The target is an AbiV family abortive infection protein from Microbacteriaceae.

Target sequence: MGNFEGLNQRQAIALIEEMDSAKHLLAYGERTVRSAAFADTTRDPILTMLSIGVEKLLKVAVGLVALDESGAWPTQTVMKREFGHGVVKLDGLLREKLRAGIGDKSSYAQGWFAKVETDPVWPILLDALDAYGRSGRFYNLDLLADEPQSWDSPSAQWTLVENCAIDASPELQALRDAGFAGDMAAFNRLTRGTNTAIADSLHRWWEAIAVLGRHGLMGEHNKAFGFEVHPNAVGRQIEGDAQ

Starting minibinder sequence: GPTLEEIVEYILELVREAKYNDKLSLEKFKKIIELIKRLIKIVKDNGYDNTMKMRKAKYKLKELEEVYEERKR

Predicted structure:
Amino acid sequence: MGNFEGLNQRQAIALIEEMDSAKHLLAYGERTVRSAAFADTTRDPILTMLSIGVEKLLKVAVGLVALDESGAWPTQTVMKREFGHGVVKLDGLLREKLRAGIGDKSSYAQGWFAKVETDPVWPILLDALDAYGRSGRFYNLDLLADEPQSWDSPSAQWTLVENCAIDASPELQALRDAGFAGDMAAFNRLTRGTNTAIADSLHRWWEAIAVLGRHGLMGEHNKAFGFEVHPNAVGRQIEGDAQ
Amino acid sequence: GPTLEEIVEYILELVREAKYNDKLSLEKFKKIIELIKRLIKIVKDNGYDNTMKMRKAKYKLKELEEVYEERKR
């Protein structure tokens, strides 16, 4: 089959398990965003699942690029030195590799890459996940120890993501205005619409990574990655099944 | 009609949406603060005031008032 050439059997199994972990964290996190009624009750579960899931997917993707380029998975030292700077840096590294290879691919693949490149919400969401994954998950513990962090709380950062989604949508802006004017139901619709926009931003990025993987952008021998991590590969097990 | 919990959640939403909206005019900002205060009074008058969410809402209102005063300067 030629899939993931350069890995021994133990490494291949670990890779499969890591891809499975990443896709399920992303799927549960996405569905939690779509169904959230209140940020205060769901924010930390969302940030936890997504910061870990995004980091895992990005490390797998950049690792596959390195495997393709050198014939071996990066050492732990390389992973820490080159890829240990958080998900913002990881996404940037992957983007450079994708950008270098995308011109030789179909218009379908190029279209998927362009969707991520032009998404105004994704960079702000990624910033929030980056901060949470590095230290934001300890924000309140640091405050209780009288050692406040230098950046905004996870709550404040999630609100910036929400505002970005609203600012990109005249429809959501109108709902926010109606909510300020006393229409409580408009705020409920605003919450659902904003959550949908954020979840859609994550979904586009996630699906684009999978599609580009299928097209060989993480290596011609690594295309199985794109089938394994695609959002459709998770299936119905997360929906809790009917009856 | 809305439940008291729904009113509390509306208060929290008003504070959050106003605090991070740098495009609000001072007039609209003040009207939103006045609305929040009226809603807090409704919750208090109905005996629902002593919850952690209401403590948070009142603290966040103070933060919002500080933002308003800073914008006035």

All structures and binding outcomes described here are computed predictions, not measurements.

## Mutant 1: A18Y

A18Y ranks far lower than the starting design. In the binder's first helix, A18 rests its methyl group against target F180, and with tyrosine there the complex has no reliably predicted arrangement. The likely reason is that the space beside F180 is too small for a large ring.

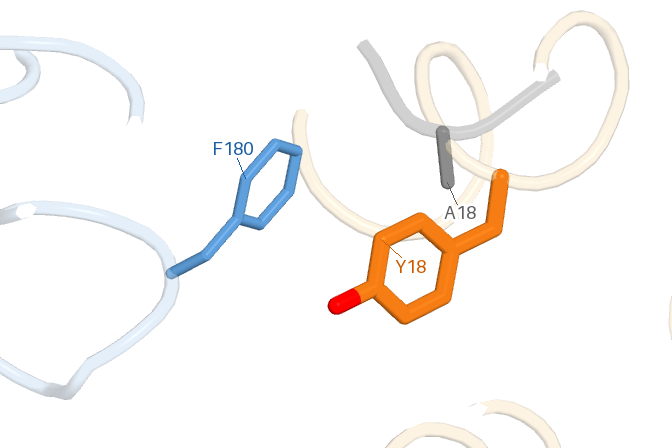
Binder mutation A18Y beside target F180, with the old side chain in gray, the new one in orange and the target in blue. In every panel, a dashed line is a polar contact in that particular model; the text follows the consensus of the predictions, so the two can differ.

## Mutant 2: E6M

The E6M mutant is predicted to bind much more weakly than the starting design. Binder E6, early in helix 1, only grazes target M184. Methionine might seem a good partner for that nonpolar side chain, yet the mutant cannot be placed on the target with confidence. So marginal a contact does not explain the loss.

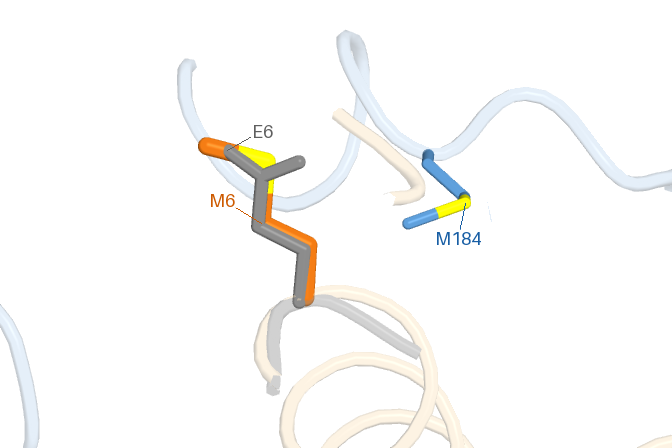
Binder mutation E6M near target M184, with the mutant laid onto the earlier design's pose.

## Mutant 3: K31Q

With K31Q the design ranks far higher than the start and becomes the current lead. Neither lysine nor glutamine at this helix 2 position keeps steady contact with the target, and the changes appear on helix 1. Binder L12 and E13 now lie against target F38, and E13 hydrogen-bonds to the backbone of target A39. Binder Y10 gives up its hydrogen bond to the backbone of target G182.

The benefit therefore seems indirect. Removing a positive charge may shift how the binder sits, bringing helix 1 against the target's F38 region, though the contacts do not reveal how.

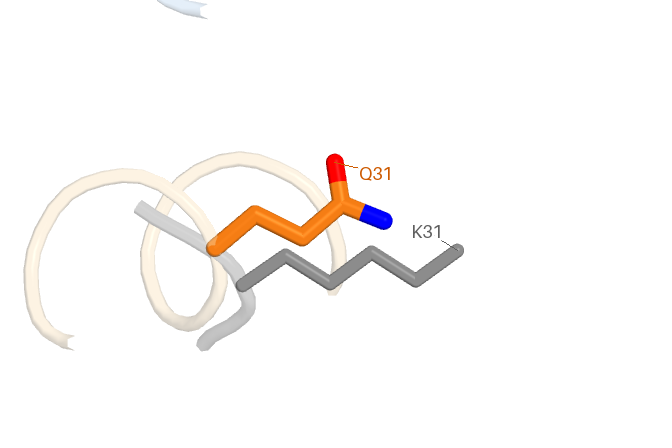
Binder mutation K31Q, with no target residue close enough to be drawn.

## Mutant 4: Y10M

Y10M, made on the K31Q background, ranks far below the current lead. Binder Y10 does two jobs on helix 1: it hydrogen-bonds to the backbone of target G179 and nestles against target G182, M184 and F187. Methionine is hydrophobic but has neither the flat ring nor the hydroxyl, and no convincing binding mode emerges. Nonpolar character alone appears insufficient here.

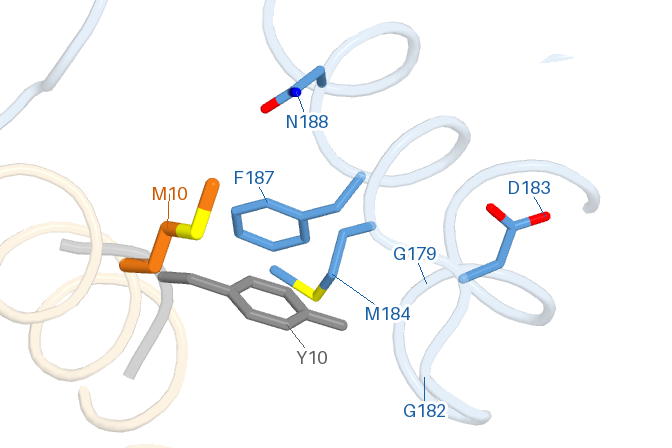
Binder mutation Y10M among target G179, G182, M184 and F187.

## Mutant 5: Y10N

Predicted binding is much weaker with Y10N than with the current lead, and the binder's placement is again uncertain. Asparagine can form hydrogen bonds, but it is probably too short to reach target G179 while covering M184 and F187. Together with Y10M, this suggests that the site depends on tyrosine's combination of reach, aromatic surface and polar tip.

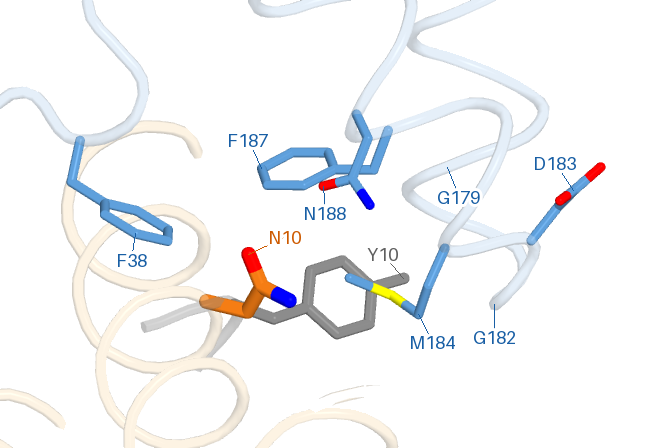
Binder mutation Y10N with target residues including F38, G179, G182, M184 and F187.

## Mutant 6: L12E

L12E drops the design far below the current lead in rank. Binder L12 lies against target F38, whereas glutamate finds no lasting partner. The hydrogen bond from binder E13 to target A39 also goes, as does the contact between binder L35 and target G182, although binder Y10 regains its bond to the G182 backbone. A carboxylate is a poor substitute for leucine beside a phenyl ring, and it plausibly loosens this edge of the interface.

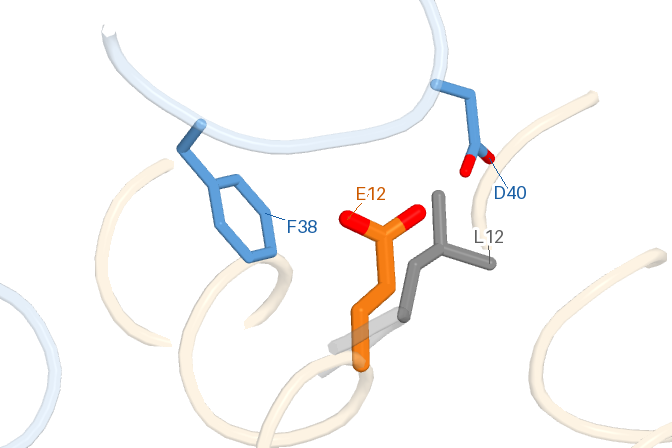
Binder mutation L12E near target F38 and D40.

## Mutant 7: E9L

The E9L mutant is predicted to bind far more weakly than the current lead. Binder E9 touches target F38, and leucine keeps that contact while also reaching target T41. Binder E6 now meets F38 too, and binder E13 gains a hydrogen bond to the backbone of target D40.

In exchange, binder L12 leaves target F38 and binder Y10 no longer rests on target G182. The displaced contacts may be worth more than the new ones, though the size of the loss is not obvious from this trade.

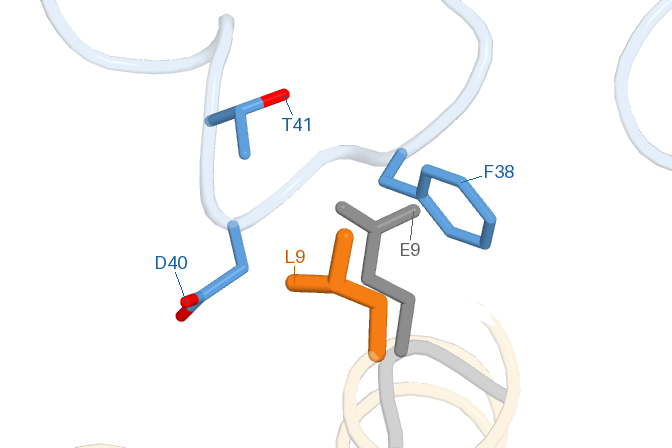
Binder mutation E9L beside target F38, D40 and T41.

## Mutant 8: Y20Q

Y20Q ranks much lower than the current lead. Near the end of helix 1, binder Y20 covers target A156 and T159, while its backbone hydrogen-bonds to target N163. Glutamine retains the N163 bond and the T159 contact and adds a hydrogen bond to T159, but it loses A156.

Farther along the helix, binder E9, L12 and E13 all part from target F38, and the bond from binder Y10 to target G182 returns. The ring at position 20 may therefore help set the angle of the whole helix.

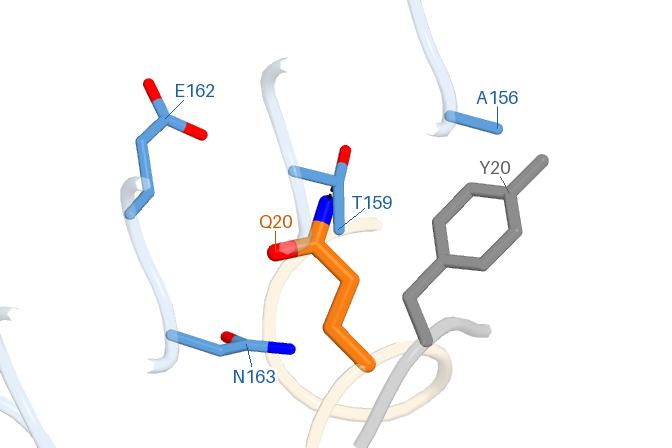
Binder mutation Y20Q with target A156, T159, E162 and N163.

## Mutant 9: E13H

With E13H, the binder is expected to bind much more weakly than the current lead. Binder E13 spans target F38 and F187 and hydrogen-bonds to the backbone of target A39. Histidine keeps only F187. Glutamate seems to link two parts of the target surface in a way that the stiffer imidazole side chain cannot.

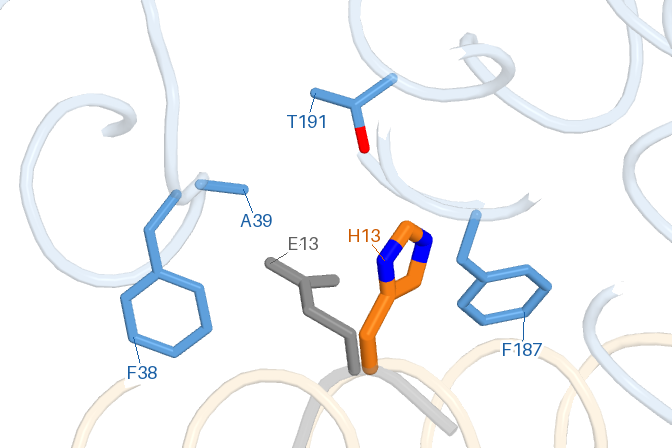
Binder mutation E13H among target F38, A39, F187 and T191.

## Mutant 10: L14P

L14P ranks far below the current lead. Binder L14 sits against target F180 and F187, and the proline mutant yields no dependable model of the complex. Proline lacks the backbone amide hydrogen that a helix needs, so it probably distorts helix 1 as well as removing leucine's nonpolar contacts.

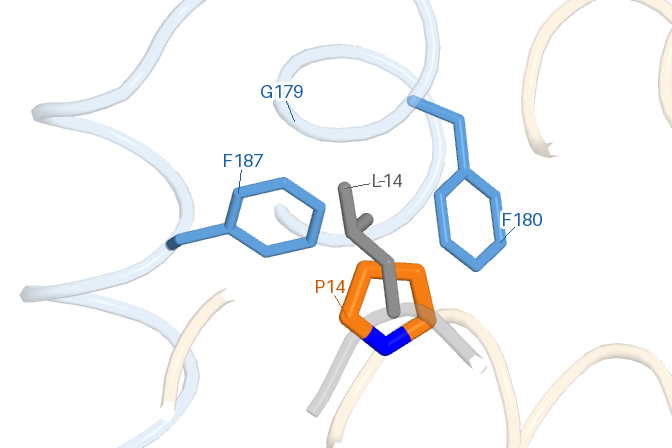
Binder mutation L14P next to target G179, F180 and F187.

## Mutant 11: Y20K

The Y20K mutant is predicted to bind more weakly than the current lead, though the loss is smaller than with Y20Q. Lysine preserves the contact with target T159 and the backbone bond to target N163, and it forms a salt bridge with target E162. As with glutamine, target A156 is lost, binder E9, L12 and E13 leave target F38, and binder Y10 bonds to target G182 again. The salt bridge may offset part of the cost of losing the ring, but tyrosine stays.

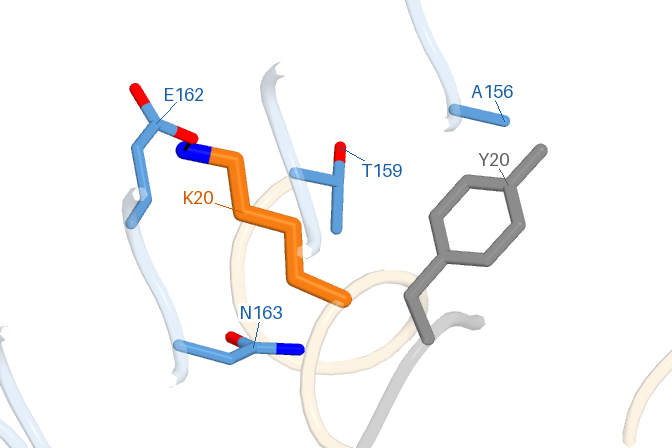
Binder mutation Y20K with target A156, T159, E162 and N163.

## Mutant 12: E17M

E17M is predicted to bind more tightly, making K31Q/E17M the current lead. Binder E17 lies on target F180 and F187, with its negative charge close to that of target E162. Methionine keeps both aromatic contacts and adds one with target R176, while binder L14 loses touch with target F187. A flexible, uncharged side chain probably helps by suiting the two rings and relieving the repulsion, although this mutation cannot separate those effects.

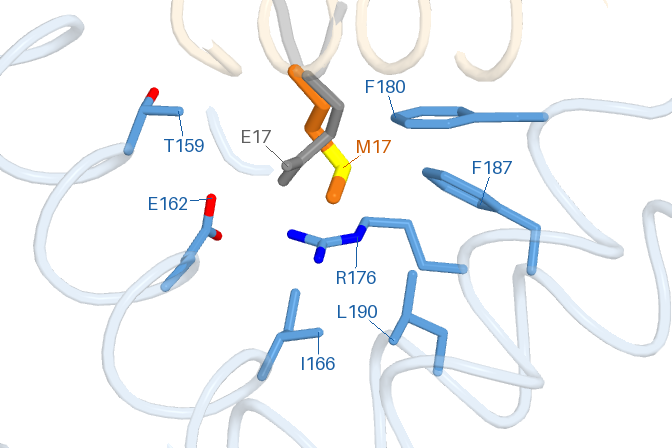
Binder mutation E17M amid target residues including E162, R176, F180 and F187.

## Mutant 13: E13S

Adding E13S to K31Q/E17M lowers the design's rank. Binder E13 also lies near target E162, and serine removes that pairing of like charges. However, it holds only target F187, giving up F38 and the bond to the A39 backbone. Binder L12 loses target F38 as well, and binder E9 ends up near the similarly charged target D40. As with histidine, breaking the link to F38 and A39 appears to outweigh any benefit of removing the charge.

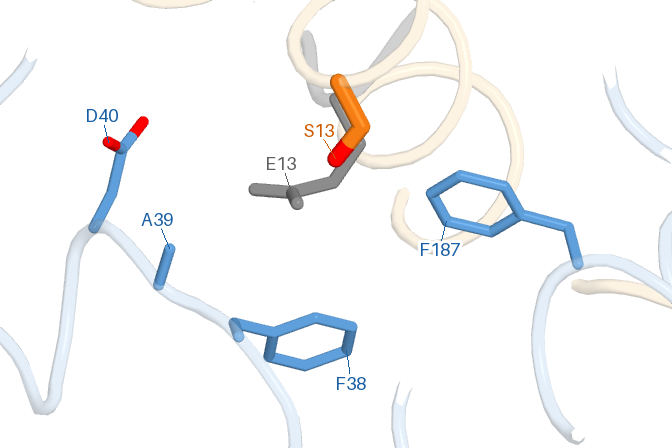
Binder mutation E13S near target F38, A39, D40 and F187.

## Mutant 14: L14F

L14F ranks far lower than the current lead. Binder L14 now touches only target F180, while phenylalanine reaches F180, M184 and F187. Its neighbor on the helix, binder Y10, loses the hydrogen bond to target G179 and the contact with G182, and instead meets target F38 and bonds to N188. Binder P2 comes off target M184, and binder K28 gains a salt bridge with target D177. The larger ring seems to crowd Y10 out of its preferred seat, at a cost the new contacts do not repay.

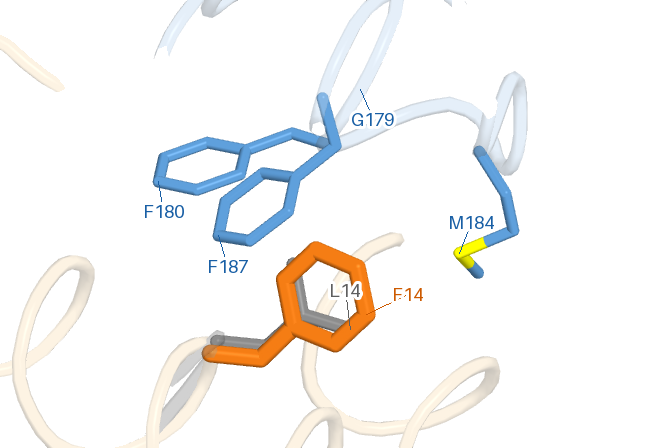
Binder mutation L14F among target G179, F180, M184 and F187.

## Mutant 15: I32V

I32V leaves predicted binding essentially unchanged, and the current lead keeps isoleucine. Both side chains reach from binder helix 2 to target F180, so the extra carbon appears dispensable. A salt bridge forms between binder K28 and target D177, with no evident net benefit.

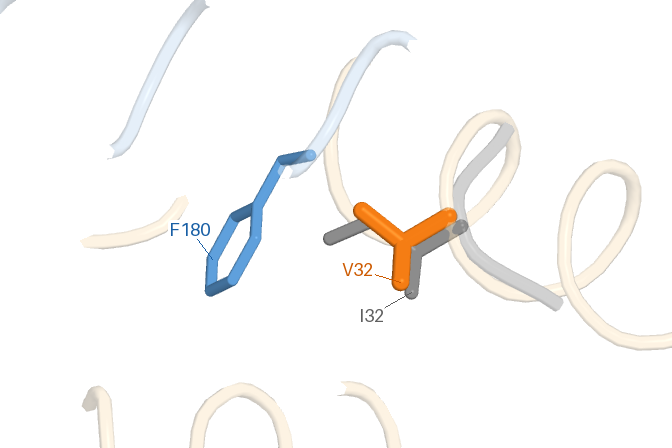
Binder mutation I32V beside target F180.

## The final design and what the target favors

The best design is K31Q/E17M, which ranks far higher than the start and has a confidently predicted interface.

Final sequence: GPTLEEIVEYILELVRMAKYNDKLSLEKFKQIIELIKRLIKIVKDNGYDNTMKMRKAKYKLKELEEVYEERKR

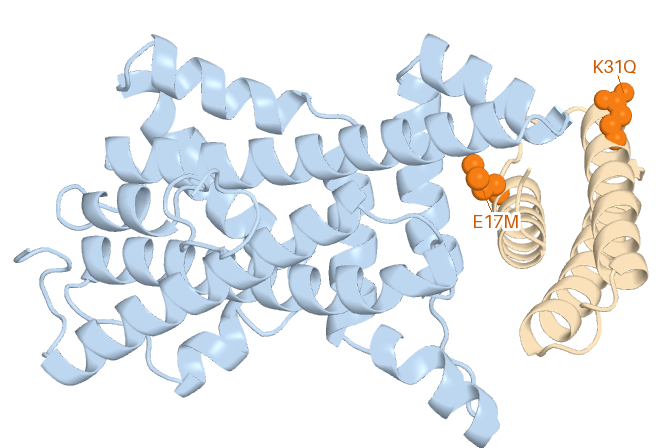
The final complex, with the target in pale blue, the binder in pale orange and the side chains of binder M17 and Q31 as orange spheres.

The predictions favor a binder that covers target F180, M184 and F187 with side chains of the appropriate size, mostly from helix 1. That means tyrosine at binder position 10, bonded to the backbone of target G179, along with leucine at 14, a small residue such as alanine at 18, and a flexible nonpolar one such as methionine at 17. Binder L24 and either isoleucine or valine at 32 complete the cover over target F180.

The flanks matter too. On one side, the predictions favor binder E9, L12 and E13 against target F38, with E13 bonded to the A39 backbone. On the other, they favor binder Y20 over target A156 and T159. Away from direct contact, glutamine is preferred to lysine at binder position 31, and glutamate to methionine at the marginal position 6, both for unclear reasons. Binder R16, K23 and K56 form modelled salt bridges with target E162, D167 and D40, respectively, but no mutant tests their worth.

The predictions argue against aromatic bulk at binder positions 14 and 18, proline within helix 1, and negative charge at 12 or 17. They also disfavor gaining a local contact at the price of unseating binder Y10 or pulling binder L12 away from target F38.